Student: The target is the bacterial UPF0125 protein YPO1103/y3077/YP_1053: MPDIRVEVVYALSERQYLRTVSLVVGSTVEDAIKASGLLELRPDIDLEKNKVGIYSRPVKLGDKLNDGDRVEIYRPLIADPKELRRQRAEQAKK

The starting binder is: SQEEEDDEMEETLYAPAAFYQDVIRLLRREARNSPRIRRQLRRFERSYRQGLRRLREFLRRRRQQ

Structure prediction before any mutation:
């Protein structure tokens, strides 16, 4: 059975974690994250809250992987959408 | 609602930009002595620009509503 090799990266402001995993062809984004061990290493990762992507393109946990993909786990940014809109509205007014 | 969907999409598109800002900053500190890290940095910068383009296009459309 052919395997694929993918990277899984989680970045915080002061630190990043990079893991390489081998998975079977047909594996998903979620499979890579679970195989990486990052969920055990960083309990702050919550796949219900953290967004994920591949090379800056947002993806879903069930999306299939290709060999050489880099799965990216994004840290949470803004918990309150009203605060984000207010900040952007103020910037737009200049 | 549409506003809630737009808020969620904006957050989704913004997350890669913050991720790449952190990664690029950290890699630049180590790039001085490693051609491998410099090549990796250029790939991260390309992906960063792609993520920013998606976010900017979304924000432009949202402002016109």
């Amino acid at each position: 059975m052919p395997d694929i090799r993918v990277e899984v990266v989680y970045a915080l402001s002061e630190r990043q974690y990079l893991r390489t995993v081998s998975l079977v062809v047909g594996s998903t984004v979620e499979d890579a994250i679970k195989a990486s061990g990052l969920l055990e290493l960083r309990p702050d990762i919550d796949l219900e809250k953290n967004k994920v992507g591949i090379y800056s393109r947002p993806v879903k946990l069930g999306d299939k992987l290709n060999d050489g993909d880099r799965v990216e786990i994004y840290r949470p940014l803004i918990a309150d959408p009203k605060e984000l809109r207010r900040q952007r509205a103020e910037q737009a007014k200049k | 609602s549409q506003e809630e969907e737009d808020d969620e999409m904006e957050e989704t598109l913004y997350a890669p930009a913050a991720f790449y800002q952190d990664v690029i900053r950290l890699l630049r500190r180590e790039a001085r002595n490693s051609p491998r890290i410099r090549r990796q940095l250029r790939r991260f910068e390309r992906s960063y620009r792609q993520g920013l383009r998606r976010l900017r296009e979304f924000l432009r459309r949202r402002r016109q509503q």

How does it sit?

Tutor: Its first helix lies across the target's strands, with binder F19 against target V9, A11, E72 and Y74, and binder Y20 hydrogen-bonding to target S56, R70 and E72. The second helix also meets target S56. All structures and outcomes here are computational predictions, presumably reasonable but not measured.

Student: What does L59E do, in the binder's second helix?

Tutor: It ranks worse. Leucine rests against target R88, whereas glutamate finds no lasting partner despite its opposite charge. Salt bridges appear elsewhere but apparently don't compensate.

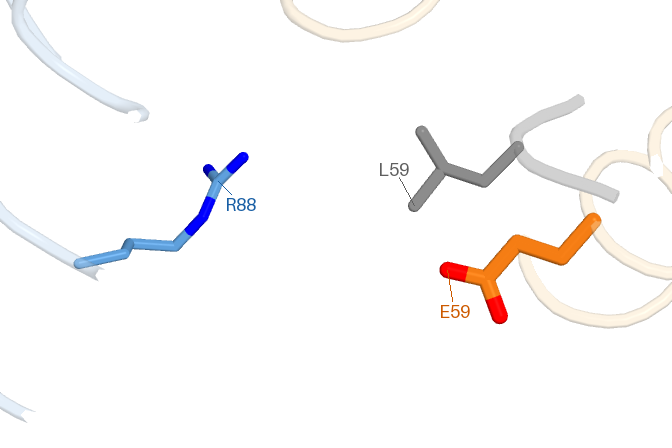
L59E beside target R88, with the old side chain gray, the new one orange and the target blue. Here and below, any dashes link polar atoms that lie close in one sampled model; only those that persist from model to model count as bonds in the text.

Student: And E10R, F19V and Y20S together?

Tutor: That candidate falls far behind in the prediction, with no reliable placement. It removes a salt bridge to target R88 and both aromatic rings at the center of the interface, so the blame can't be divided.

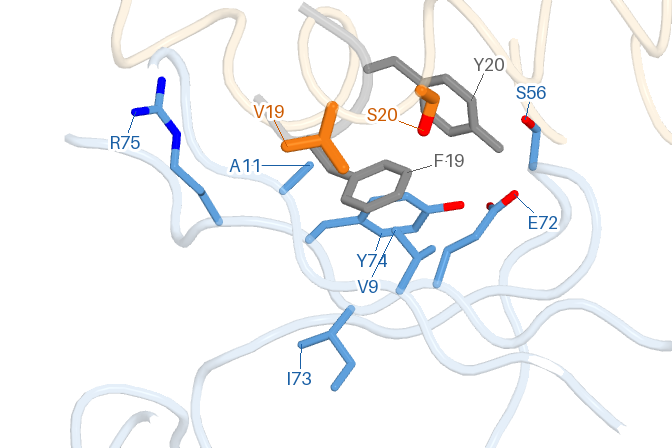
F19V and Y20S near target V9, A11, S56, E72 and Y74.

Student: How about L27E?

Tutor: It is expected to hurt badly. Leucine only grazes target Q16; glutamate hydrogen-bonds to it, while binder R54 loses a bond to target S56. Those changes hardly explain so large a drop.

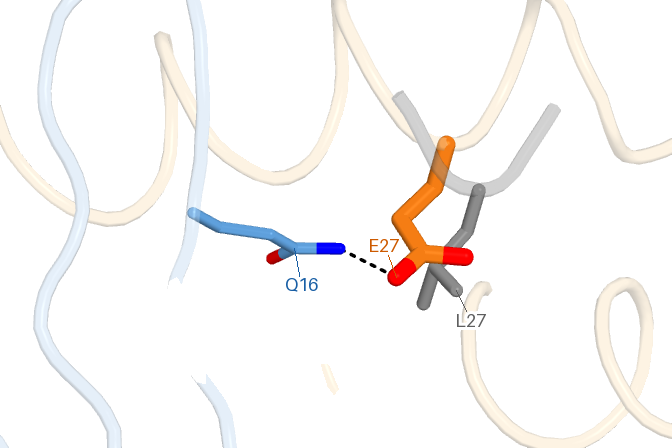
L27E beside target Q16.

Student: What about A15I, R29W and L59F?

Tutor: They rank far worse, and the binding pose becomes uncertain. The original residues lie against target K51 and Y74, near E14, and against R88, respectively. Bulkier replacements may fit poorly, but none is tested separately.

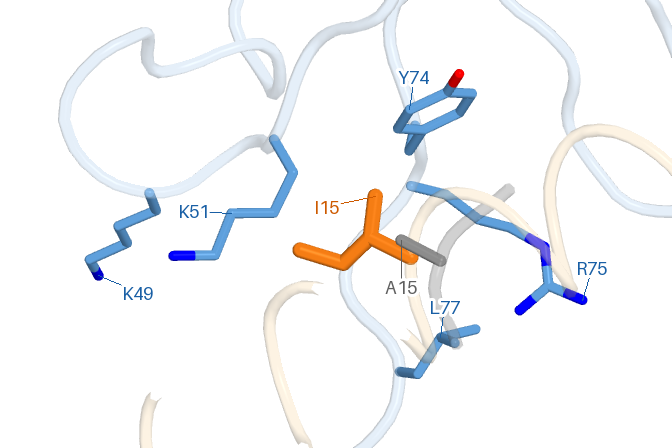
A15I laid onto the earlier design's pose, near target K51, Y74 and L77.

Student: Suppose the first helix takes P16E?

Tutor: That is predicted to impair binding. Glutamate keeps proline's contacts with target S56 and Y74 and adds a hydrogen bond to the backbone of R57, but binder S47 leaves target Y55. A long, charged side chain may suit this spot poorly.

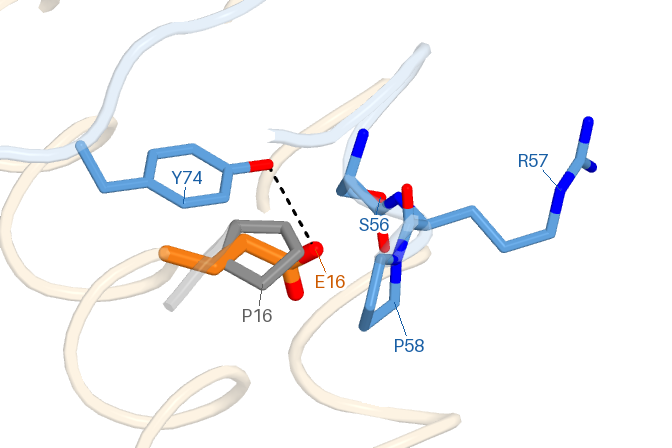
P16E among target S56, R57, P58 and Y74.

Student: And A15F?

Tutor: It comes out behind in the prediction. The ring extends alanine's contacts with target K51 and Y74 to P76 and L77, yet binder S47 again leaves target Y55. Perhaps the rigid ring is hard to accommodate.

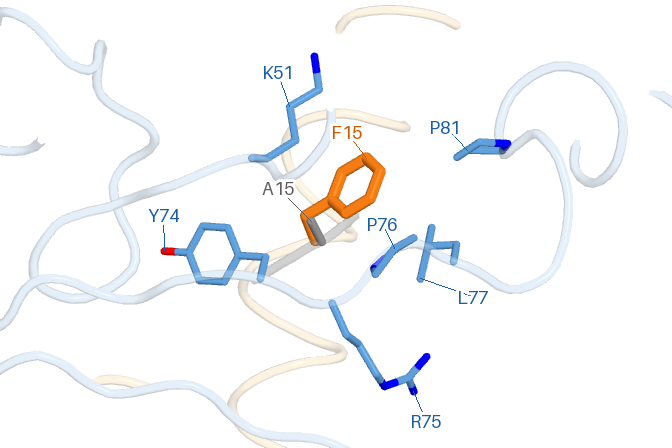
A15F among target K51, Y74, P76 and L77.

Student: What happens with Y14R?

Tutor: It ranks better and becomes the best design so far. Tyrosine lies against target L77 and R88, while arginine merely brushes L77. The contacts don't explain the gain, though they suggest that the ring is dispensable.

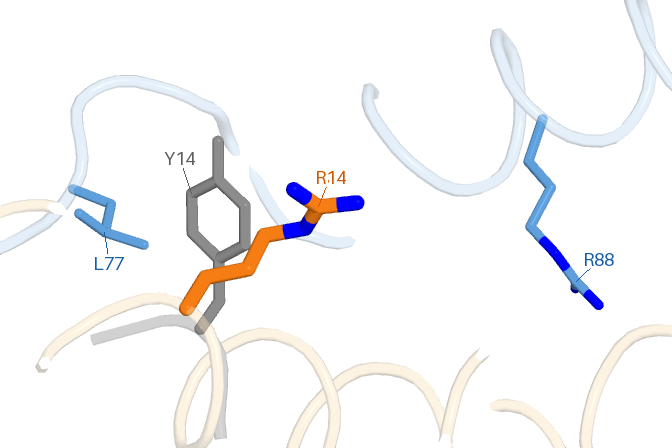
Y14R near target L77 and R88.

Student: On that background, what do A15R, Y20F and L26E do?

Tutor: They are expected to hurt greatly, leaving no dependable pose. Position 15 brings positive charge near target K51, position 20 loses the hydroxyl that bonds to target R70 and E72, and position 26 puts an acid near target E14. Any could contribute.

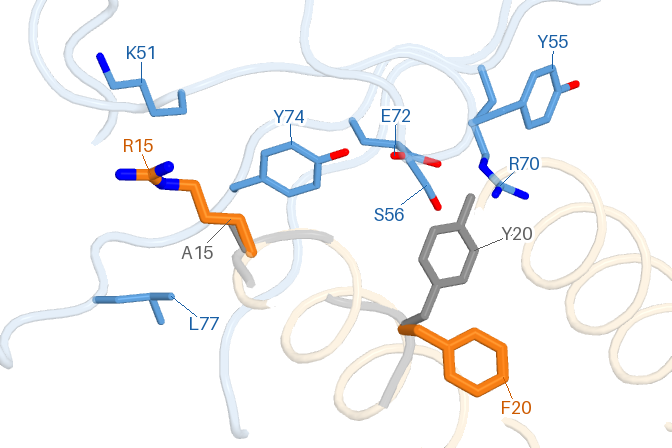
A15R and Y20F near target K51, S56, R70, E72 and Y74.

Student: How does A15M fare?

Tutor: It is predicted to improve binding, and joins Y14R in the best design so far. Methionine keeps target K51 and Y74 and reaches L77, while binder F19 gains target I73, although salt bridges to target R85 disappear. A flexible hydrophobic chain plausibly settles here more easily than phenylalanine's ring.

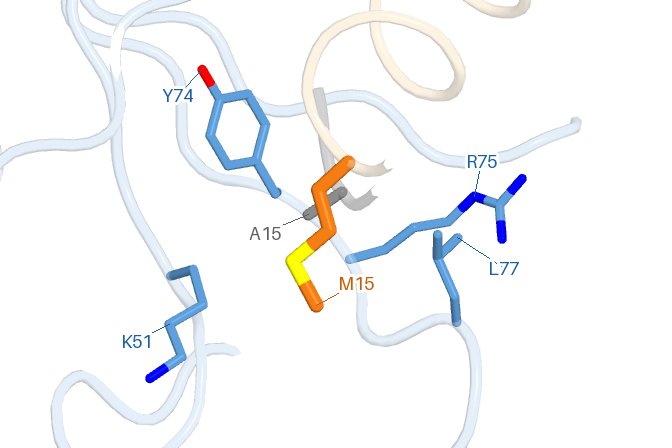
A15M among target K51, Y74, R75 and L77.

Student: And T12V?

Tutor: This candidate ranks worse. Valine retains threonine's contact with target P58 and adds K51. Since their shapes are similar, the hydroxyl may matter, though no hydrogen bond to the target accounts for that.

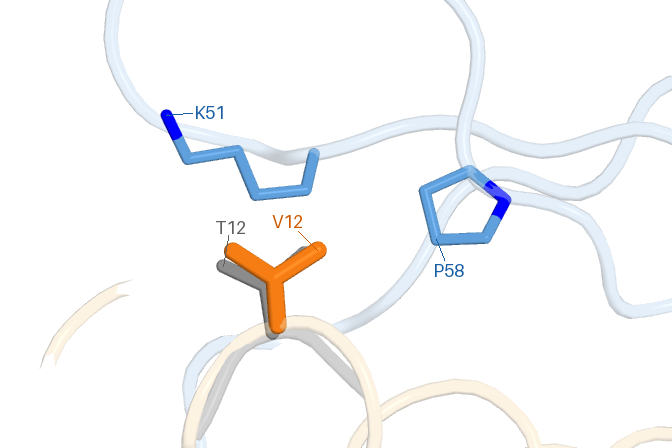
T12V beside target K51 and P58.

Student: What about F19A?

Tutor: The prediction puts it far behind. Phenylalanine covers target V9, Y10, A11, E72, I73 and Y74, whereas alanine scarcely reaches A11 and Y74. Leaving this largely hydrophobic patch unfilled is the likely cost.

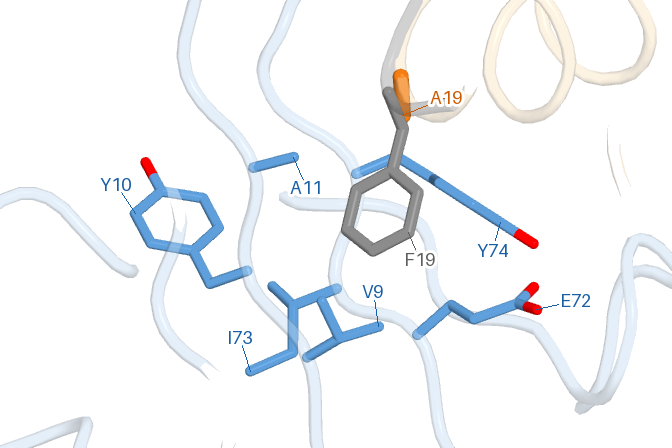
F19A over target V9, Y10, A11, E72, I73 and Y74.

Student: And D22Y?

Tutor: It ranks about level and isn't kept. Aspartate's salt bridge to target R75 gives way to contact with L12 and S13 and backbone hydrogen bonds to S13 and E14. Binder R25 loses its own bond to target S13, so gains and losses may cancel.

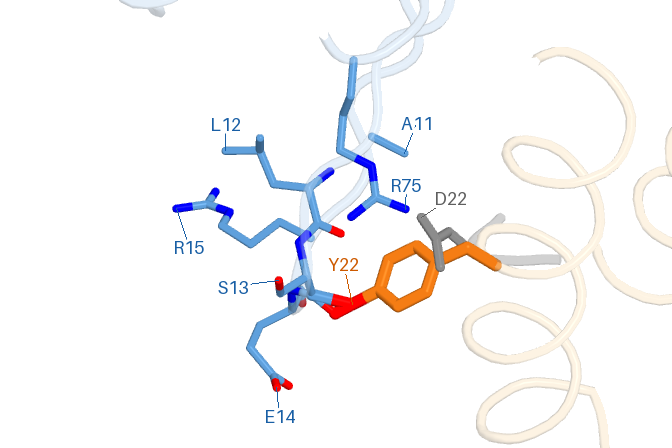
D22Y near target L12, S13, E14 and R75.

Student: What do F19E, L27M and R62Q give?

Tutor: They are predicted to impair binding severely, with no trustworthy pose. Binder L27 only skims target Q16, and binder R62 sits near the like-charged target R88. Given F19A, I suspect the acid placed on the hydrophobic patch beside target E72, but this candidate doesn't isolate it.

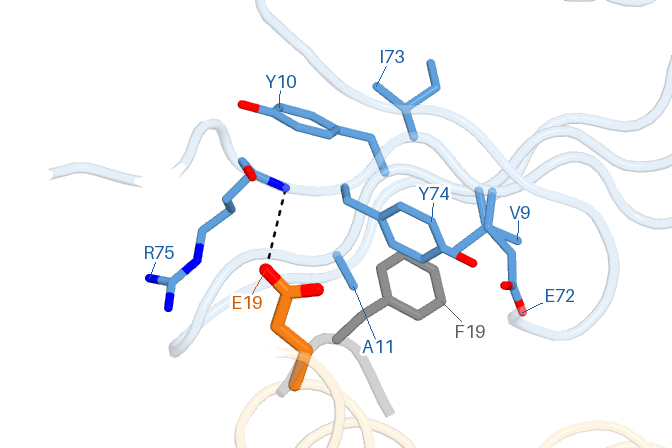
F19E near target V9, A11, E72 and Y74.

Student: How about P16S, F44Y and L59E?

Tutor: Together they come out ahead in the prediction, and all enter the best design so far. Serine gives up proline's packing against target S56 but hydrogen-bonds to Y74, and binder M9 and T12 gain contacts. Position 44 stays against target R70. Position 59 now lacks a stable contact even as leucine, so glutamate may cost less than before. No single mutation can take the credit.

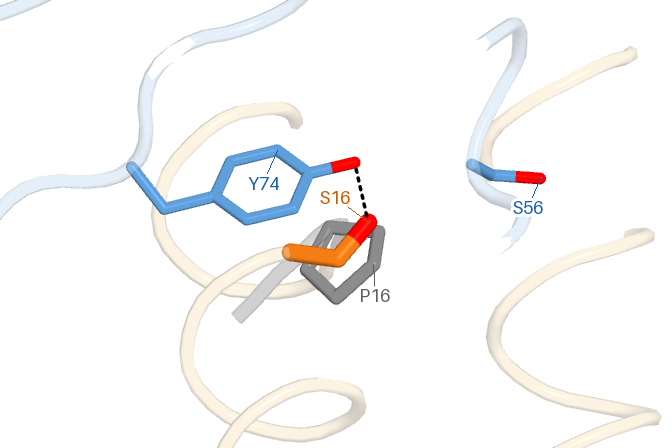
P16S beside target S56 and Y74.

Student: And L13V?

Tutor: It ranks much worse. Both side chains touch target P58, so the contacts don't explain it. Valine is shorter and less comfortable in a helix, which might disturb the fit.

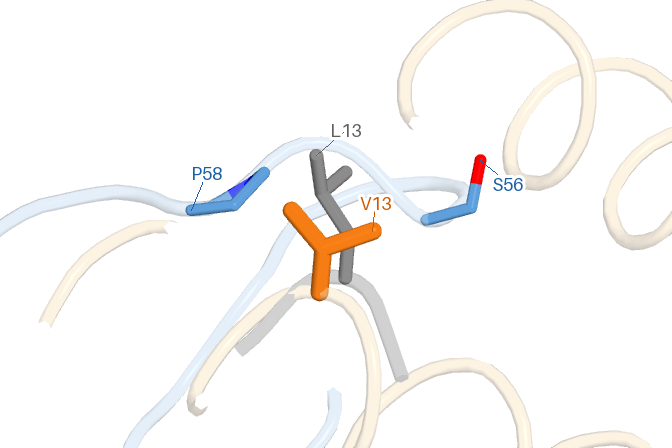
L13V near target S56 and P58.

Student: What about Q21E, L26G and Q50D?

Tutor: Predicted binding is essentially unchanged, and they aren't kept. Position 21 stays clear of the target, glycine gives up most of leucine's contact with target E14, R15 and Q16, and position 50 loses its faint touch on target Y55 and S56. The binder shifts, with its S16 bonding to target S56 instead of Y74, so the new arrangement may offset the losses.

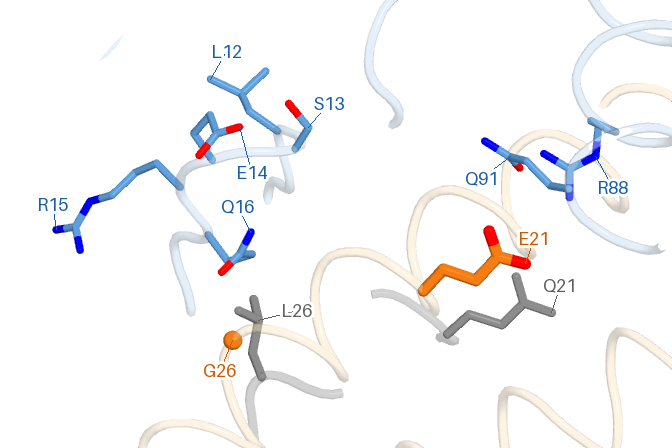
L26G and Q21E, with target E14, R15, Q16 and R88 among the residues drawn.

Student: Which design is best overall?

Tutor: The one carrying Y14R, A15M, P16S, F44Y and L59E, which ranks far better than the start and has a confidently predicted interface: SQEEEDDEMEETLRMSAAFYQDVIRLLRREARNSPRIRRQLRRYERSYRQGLRRLREFERRRRQQ

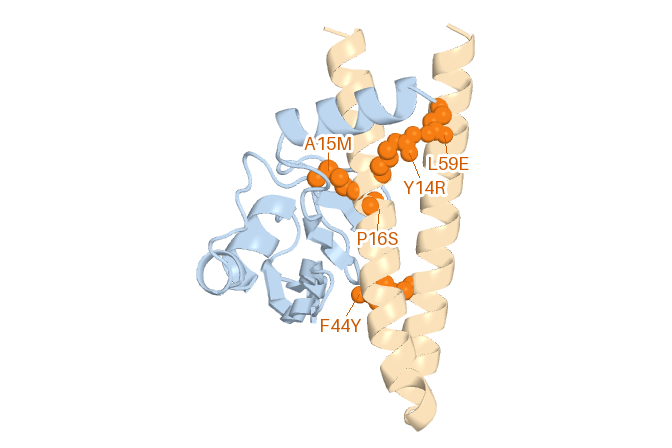
The final complex, with the target pale blue, the binder pale orange and the mutated side chains as orange spheres.

Student: So what does this target want from a binder?

Tutor: Most clearly, the predictions favor a large hydrophobic side chain like binder F19 over target V9, A11 and Y74. Beside it, binder Y20 bonds to target S56, R70 and E72, though it is never changed alone. They also favor flexible methionine at binder position 15, against target K51, Y74 and L77, and arginine over tyrosine at 14. Small, polar serine at 16 appears to suit target Y74, on evidence from a combination only. Binder T12 and L13 are best left against target P58, while the second helix holds target S56 through S47, G51 and R54. Positions 22 and 26 seem more tolerant.

The predictions argue against shrinking position 19, and against phenylalanine at 15, valine at 12 or 13, and glutamate at 16 or 27. Several of these add contacts and still rank worse, so extra contact alone is a poor guide.